Student: A phenylalanine with its backbone open to hydrogen bonding sits on a strand in this site, among helices and loops. The target is a putative ABC transport system ATP-binding protein from Desulfovibrionaceae.

Its sequence: MTDTSLISLKDITREYVQGDNVTKVLRGVTLDILQNSFVALTGSSGSGKSTLLHILGLLDRPTAGTYTLNGSLVGTMDDDELSGLRNASFGFVFQSFYLVPYISALENVLLPGLYGPESRKALTERAEDLLNRVGLGDRSSFRPSQLSGGQQQRVALARALINRPSIIFADEPTGQLDSSTSTEIMELLSKIHDVGKTVVIVTHDEDTAAYASTHIHLTDGRIADV

The starting nanobody: QVQLQESGGGLVQAGGSLRLSCAASGNISRYFYAGWYRQAPGKERELVAGILYIGTTFYADSVKGRFTISRDNAKNTVYLQMNSLKPEDTAVYYCAVAKDFYNMFLERYAYWGQGTQVTVSS

The predicted pose of the binder on its target:
Amino acid sequence: MTDTSLISLKDITREYVQGDNVTKVLRGVTLDILQNSFVALTGSSGSGKSTLLHILGLLDRPTAGTYTLNGSLVGTMDDDELSGLRNASFGFVFQSFYLVPYISALENVLLPGLYGPESRKALTERAEDLLNRVGLGDRSSFRPSQLSGGQQQRVALARALINRPSIIFADEPTGQLDSSTSTEIMELLSKIHDVGKTVVIVTHDEDTAAYASTHIHLTDGRIADV
Amino acid sequence: QVQLQESGGGLVQAGGSLRLSCAASGNISRYFYAGWYRQAPGKERELVAGILYIGTTFYADSVKGRFTISRDNAKNTVYLQMNSLKPEDTAVYYCAVAKDFYNMFLERYAYWGQGTQVTVSS
């Protein structure tokens, strides 16, 4: 393999200090994520998998170690550079959906794009197209309270795509869904991967993890052999 | 790194008004989001009002029409004007800012003030 990794982590640690206590959540994580891969990060509750996903997604900084994205060291970037990179490169889906409850589905899909270069008209047209692609074209004016959990996650998926990211991160994307709805959401993620996106999921569920071709198991803040 | 300090809380009779201020130590004009939250005893913290850098605002249904969020970038301050106060508005009010969109939902990655008490008497 002559290609460089999309993401390369070396000896990543994450520690939280509260008073005199230090909690070591990640204890030296080295891994690569290849472009166009579908990766599942697995492990028990407390293994550090969500913390690792937040670091991969630039939502959190590591305590130590190096992070390279597309060959560039992330650790040398200031907060403005990191925010720009995150908003341009990454989309996110979370177990709790994290929709703004007082605005419509369409408005929720638009939010990550509002600081980008596109006109509001172009952004709105793309948001409508994305809602159609996730099967919610007829519900663009609905607020989250008018949507099922599966429909809210479909809105979150559309939102994750608004900035045309290269990577989708999903933290327990089916954790609040029944089995048939979970299958539908994972099939949407698979279609996103099939058109060239890299997909990284965090899950403790074996059926969800089975959608990924690459599996990385975390135990006590370290990569475990599978 | 930004530090936030709320002020303007206190005791007020029902029907009265208060204006909360959230002064920031850093430049908040570069932040995607600023918001006011509240937490009554024994309840979860809830969103009251939010304002995006581009000026878009949104409000909880329980306060819409009574509360107004605004910001003054020159003063690095976010305001919450609270009119027609009700005893149900009694809570500790917190200001928060988030650097980008996703941090507005991930509370540990947003910057928070220490809170200011608002008490509305009947």

Tutor: All structures and outcomes here are computed, so real binding may differ. Numbering runs sequentially along each chain, with no antibody scheme. Mutations are always in the binder, each variant building on the running best.

Student: Take Arg30 to Tyr in CDR1, with Met104 to Trp, Leu106 to Trp and Tyr109 to Ser in CDR3. Arg30 pairs with target Asp80, and Met104 grazes target Val100. Leu106 rests on target Leu59, Phe94 and Tyr98, and Tyr109 on target His54, Leu59 and Asp60. Weaker or stronger?

Tutor: Much weaker, as predicted. Trp106 trades target Phe94 and Tyr98 for His54, while Ser109 only hydrogen-bonds to target Leu59's backbone. Lost packing may be responsible, though no mutation is isolated.

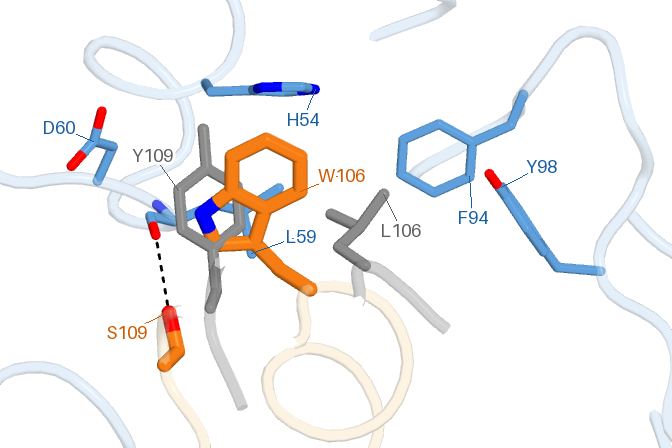
Leu106 to Trp and Tyr109 to Ser, old side chains gray and new orange, with target His54, Leu59, Phe94 and Tyr98 in blue. Here and below, any dashes link polar atoms that lie close in one sampled model; the text counts only contacts that most of the models share.

Student: In CDR2, Ile54 touches target Leu114, and Phe58 touches target Val100 and Ile103. Are Ile54 to Gly and Phe58 to Met worth keeping?

Tutor: Not especially; modelled binding barely changes. Gly54 loses contact, but Met58 still meets target Val100, which may suffice.

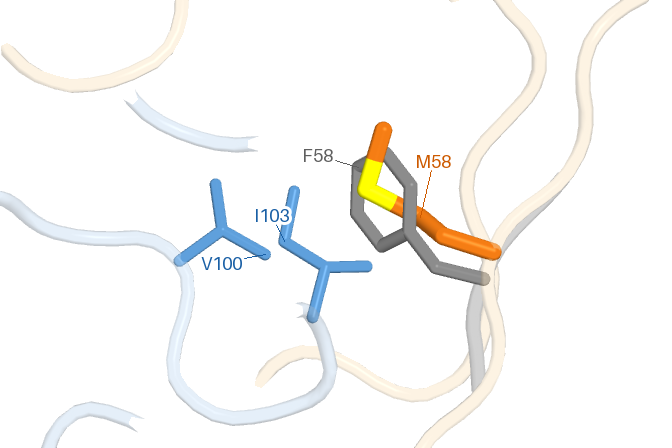
Phe58 to Met, with target Val100 and Ile103.

Student: Tyr59 in CDR2 skims target Tyr102, and Tyr109 hydrogen-bonds to target His54. Do Tyr59 to Leu and Tyr109 to Asp strengthen or weaken the complex?

Tutor: They greatly weaken the predicted complex. Leu59 in the binder stays peripheral, while Asp109 loses the ring's packing and hydrogen bond. Target Asp60 may also repel it.

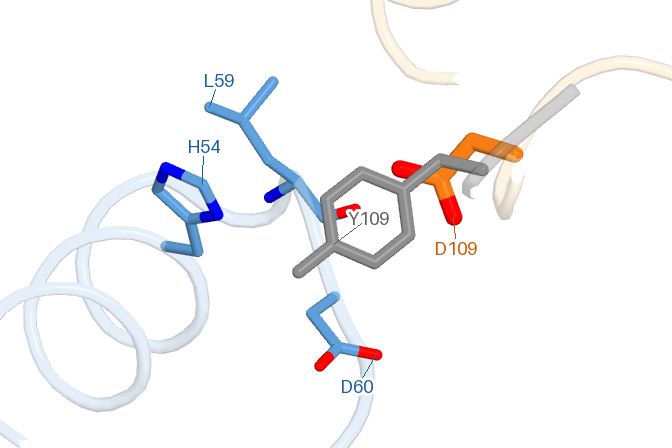
Tyr109 to Asp, with target His54, Leu59 and Asp60.

Student: Phe58 covers target Val100 and Ile103, while Lys99 in CDR3 touches target Asp79 and pairs with Asp80. How does Phe58 to Arg with Lys99 to Tyr rank?

Tutor: Below the running best in computed binding. Arg58 gives up the hydrophobic contacts, and Tyr99 packs without a salt bridge; either could matter. The binder also shifts, losing framework contacts with target Tyr102 and Arg143.

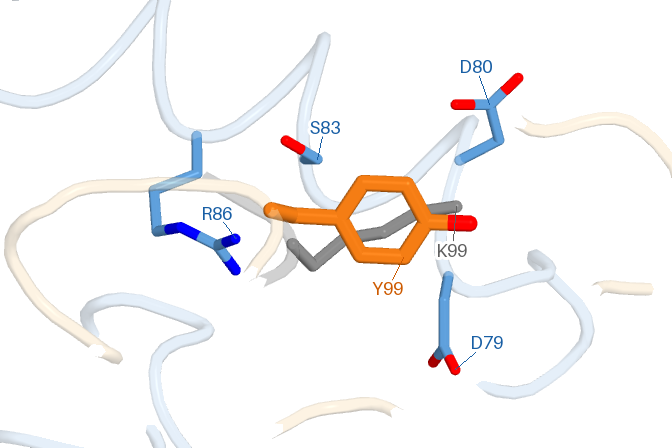
Lys99 to Tyr, with target Asp79, Asp80 and Ser83.

Student: Consider Tyr59 to Asn and Asp100 to Thr. Tyr59 hardly reaches the target, whereas Asp100 in CDR3 touches target Ser83 and pairs with Arg86. Stronger binder, weaker binder or no change?

Tutor: No appreciable change is expected. Thr100 leans on target Arg86, suggesting that packing can replace the salt bridge.

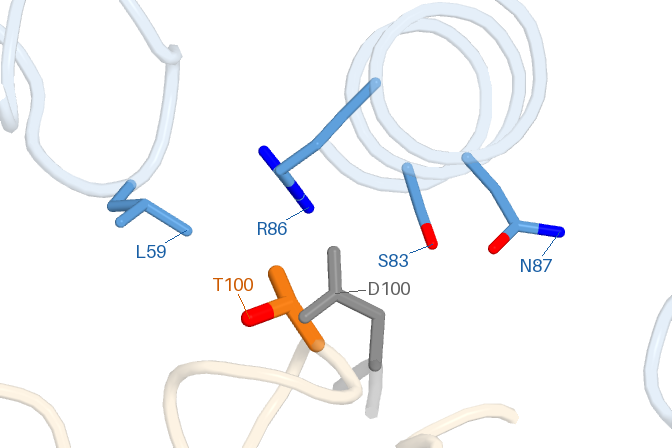
Asp100 to Thr, with target Ser83 and Arg86.

Student: What about Phe32 to Met, Leu52 to Tyr, Tyr59 to His and Asp100 to Glu? Phe32 in CDR1 meets target Tyr115, Leu52 and Tyr59 make marginal contact, and Asp100 pairs with target Arg86. Weaker or stronger?

Tutor: Far weaker in the prediction. Yet Glu100 keeps the salt bridge, Met32 adds target Leu111 and Leu114, and Tyr52 reaches target Val100. Binder Tyr109 loses its bond to target His54, but the contacts don't explain so large a drop.

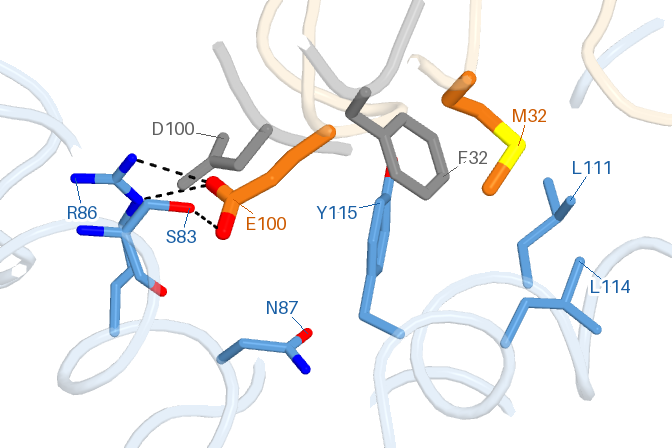
Asp100 to Glu and Phe32 to Met, with target Ser83, Arg86, Leu111, Leu114 and Tyr115.

Student: Would Phe32 to Val, Tyr53 to Leu, Ile54 to Thr and Phe101 to Asn be worth adopting? Phe32 and Tyr53 contact target Tyr115, Ile54 meets target Leu114, and Phe101 in CDR3 lies against target Leu111, Pro112 and Arg159.

Tutor: Not particularly; predicted binding stays similar. Val32 and Thr54 retain their partners, Leu53 lets go, and Asn101 keeps only target Leu111. This helical patch seems to tolerate smaller side chains.

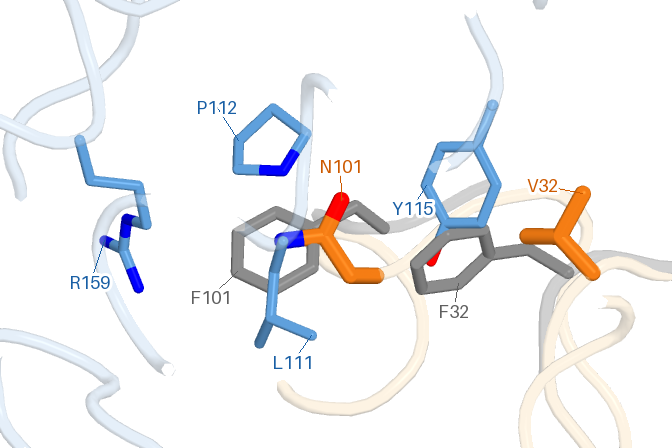
Phe101 to Asn and Phe32 to Val, with target Leu111, Pro112, Tyr115 and Arg159.

Student: Arg30 pairs with target Asp80, and Phe105 in CDR3 lies along target Tyr98, Leu99 and Val100. Do Arg30 to Tyr and Phe105 to Tyr strengthen or weaken the complex?

Tutor: Neither, as modelled. Tyr105 keeps only target Tyr98, while Tyr30 makes a backbone hydrogen bond with target Asp80 and touches Tyr115. Gains around CDR1 may offset the losses.

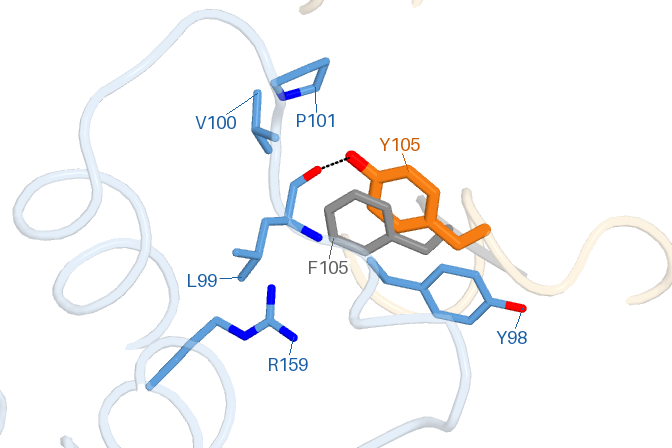
Phe105 to Tyr, with target Tyr98, Leu99 and Val100.

Student: Where does Asp100 to Tyr rank alone, given the aspartate's contacts with target Ser83 and Arg86?

Tutor: Above the starting design in predicted binding, so it becomes the running best. Tyr100 lies against both residues and hydrogen-bonds to target Arg86. The ring probably adds surface while preserving a polar link.

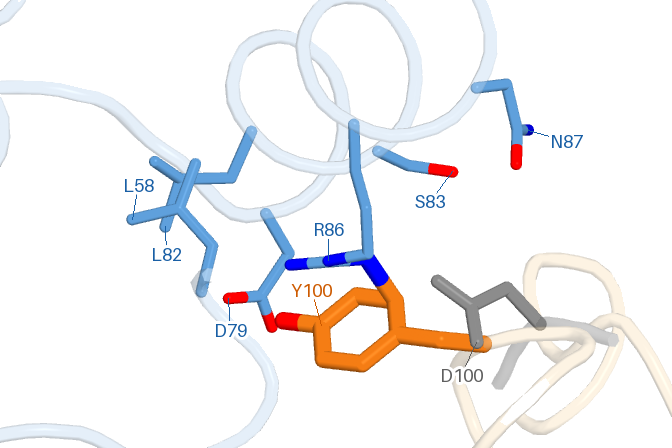
Asp100 to Tyr, with target Asp79, Ser83 and Arg86.

Student: Phe58 now rests on target Val100. Does Phe58 to Tyr count as stronger, weaker or unchanged?

Tutor: A weaker binder, by prediction, although Tyr58 touches target Val100, Tyr102 and Ile103. Its hydroxyl may suit this hydrophobic patch poorly, and binder Tyr100 loses its bond to target Arg86.

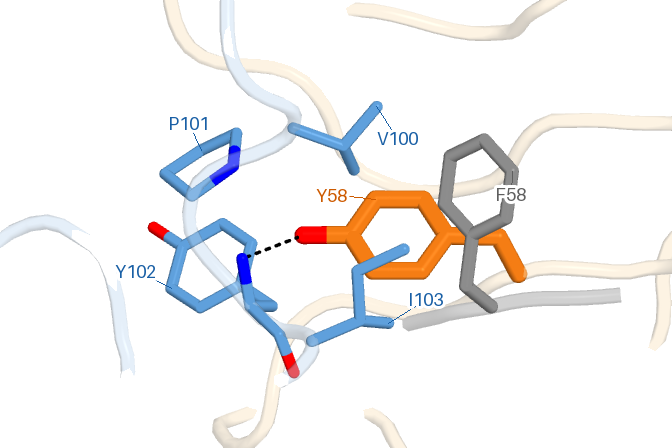
Phe58 to Tyr, with target Val100, Tyr102 and Ile103.

Student: Thr56 in CDR2 brushes target Leu114, and Phe105 sits on target Tyr98 and Val100. Weaker or stronger with Thr56 to Ser and Phe105 to Met?

Tutor: Expected binding is much weaker. Ser56 has no stable partner, Met105 keeps only target Tyr98, and framework packing against target Tyr102 is lost. Flexible methionine may brace the loop poorly, but its effect isn't isolated.

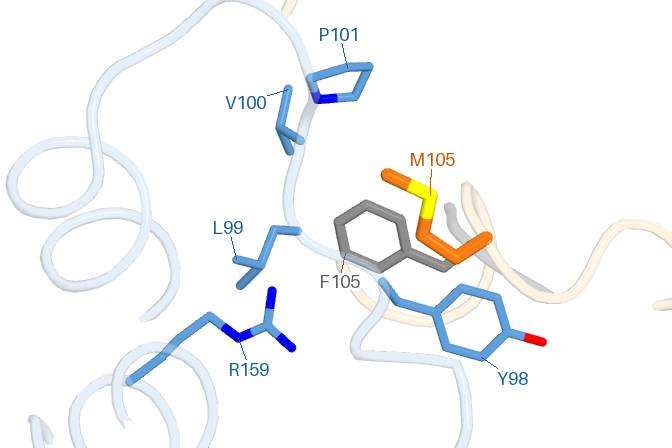
Phe105 to Met, with target Tyr98 and Val100.

Student: Are Phe105 to Ile and Tyr109 to Arg worth keeping? Phe105 has those same partners, and Tyr109 hydrogen-bonds to target His54 and Asp60.

Tutor: Yes, computed binding improves, and both carry forward. Ile105 contacts target Tyr98, and Arg109 bonds to target Leu59's backbone. Serine makes that bond too, so any advantage from arginine may lie in its charge near target Asp60. Neither mutation can claim sole credit.

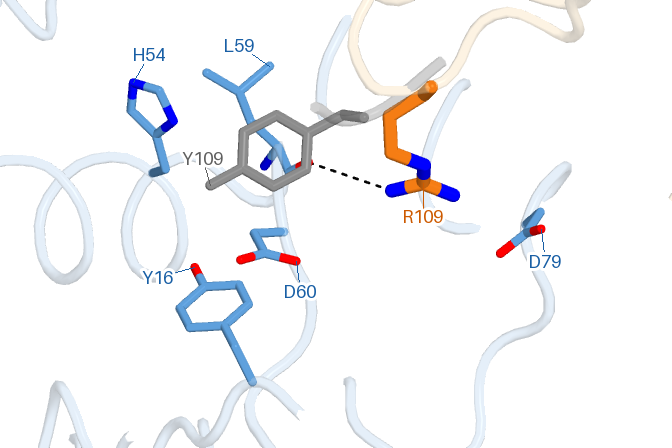
Tyr109 to Arg, with target His54, Leu59 and Asp60.

Student: With Ile105 against target Tyr98, does Ile105 to Leu strengthen or weaken the complex?

Tutor: It weakens the modelled complex. Leu105 still meets target Tyr98, but binder Met104 leaves target Val100. Side-chain shape here may help position the loop.

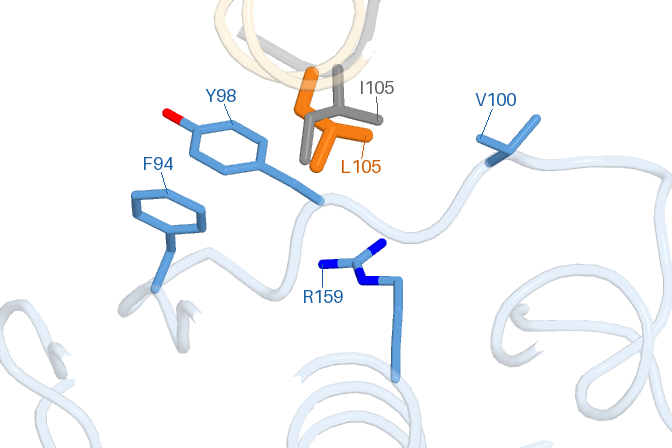
Ile105 to Leu, with target Phe94, Tyr98 and Val100.

Student: How does a variant with Tyr53 to Arg, Thr56 to Phe, Lys99 to Arg and Tyr100 to Asp rank? Tyr53 bonds to target Leu114's backbone, Thr56 lacks a steady partner, Lys99 pairs with target Asp80, and Tyr100 touches target Asp79, Asp80 and Ser83.

Tutor: Above the running best in predicted binding, so all are kept. Arg53 makes little contact, but Phe56 reaches target Glu107, Leu111 and Arg120. Arg99 pairs with target Asp79 and Asp80, and Asp100 regains target Arg86. Added packing and charge pairing plausibly help, though the return to aspartate need not itself be a gain.

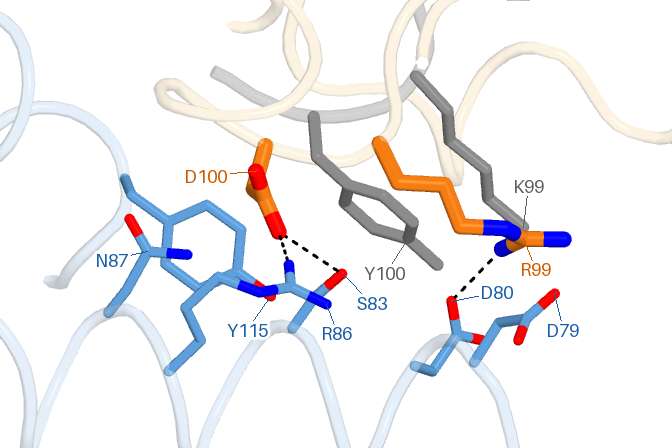
Tyr100 to Asp and Lys99 to Arg, with target Asp79, Asp80, Ser83 and Arg86.

Student: Asn103 in CDR3 only grazes target Ser83 and Arg86. Is Asn103 to Leu stronger, weaker or no change?

Tutor: Essentially no predicted change. Leu103 settles against target Leu59 and Arg86, but that extra contact apparently adds little.

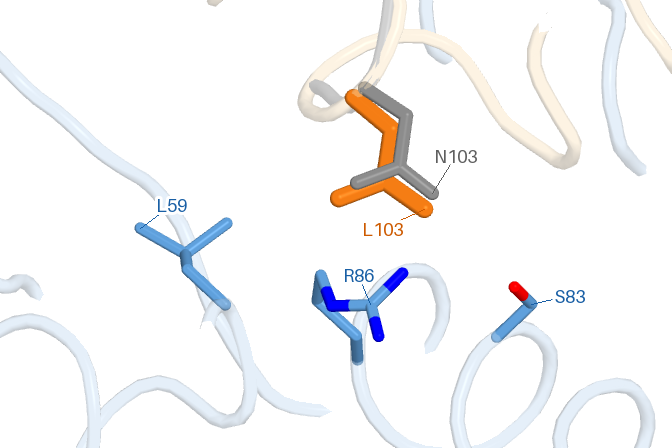
Asn103 to Leu, with target Leu59, Ser83 and Arg86.

Student: Arg30 forms a salt bridge with target Asp80. Weaker or stronger with Arg30 to Ser?

Tutor: Neither, as computed. Ser30 loses contact, perhaps cheaply because binder Arg99 already engages that aspartate.

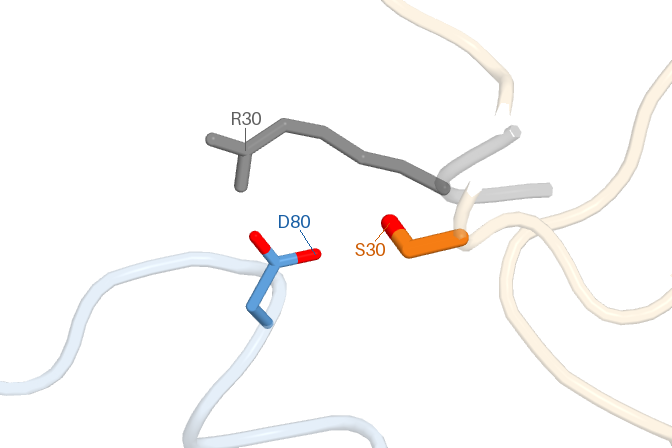
Arg30 to Ser, with target Asp80.

Student: Which design is best overall?

Tutor: The one carrying Tyr53 to Arg, Thr56 to Phe, Lys99 to Arg, Phe105 to Ile and Tyr109 to Arg, with Asp100 restored. It is predicted to bind far better than the start, with a confidently modelled interface.

Its sequence: QVQLQESGGGLVQAGGSLRLSCAASGNISRYFYAGWYRQAPGKERELVAGILRIGFTFYADSVKGRFTISRDNAKNTVYLQMNSLKPEDTAVYYCAVARDFYNMILERRAYWGQGTQVTVSS

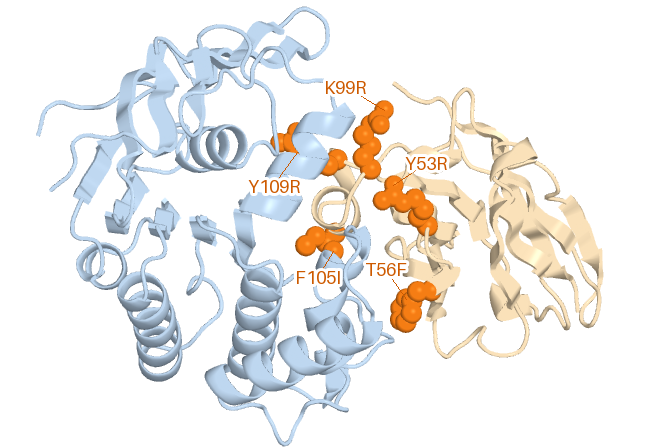
The whole final complex, target pale blue and binder pale orange, with side chains that differ from the start as orange spheres.

Student: So what does this target want?

Tutor: The predictions favor a hydrophobic CDR3 flanked by complementary charges. Binder Ile105 and Leu106 cover target Phe94 and Tyr98, while binder Tyr102, never mutated, bonds to the backbone of target Phe92, the strand phenylalanine. Around them, binder Arg99 pairs with target Asp79 and Asp80, and binder Arg109 with target Asp60. Position 100 can engage target Arg86 through aspartate or tyrosine, with tyrosine ahead in the only isolated comparison.

In CDR2, the favored design has phenylalanines at 56 and 58, against target Leu111 and Val100 respectively. Binder positions 30, 54 and 103 look tolerant. The predictions argue against tyrosine at 58 and leucine at 105 and, less certainly because other mutations accompany them, against methionine at 105, tryptophan at 106, and small or acidic side chains at 109.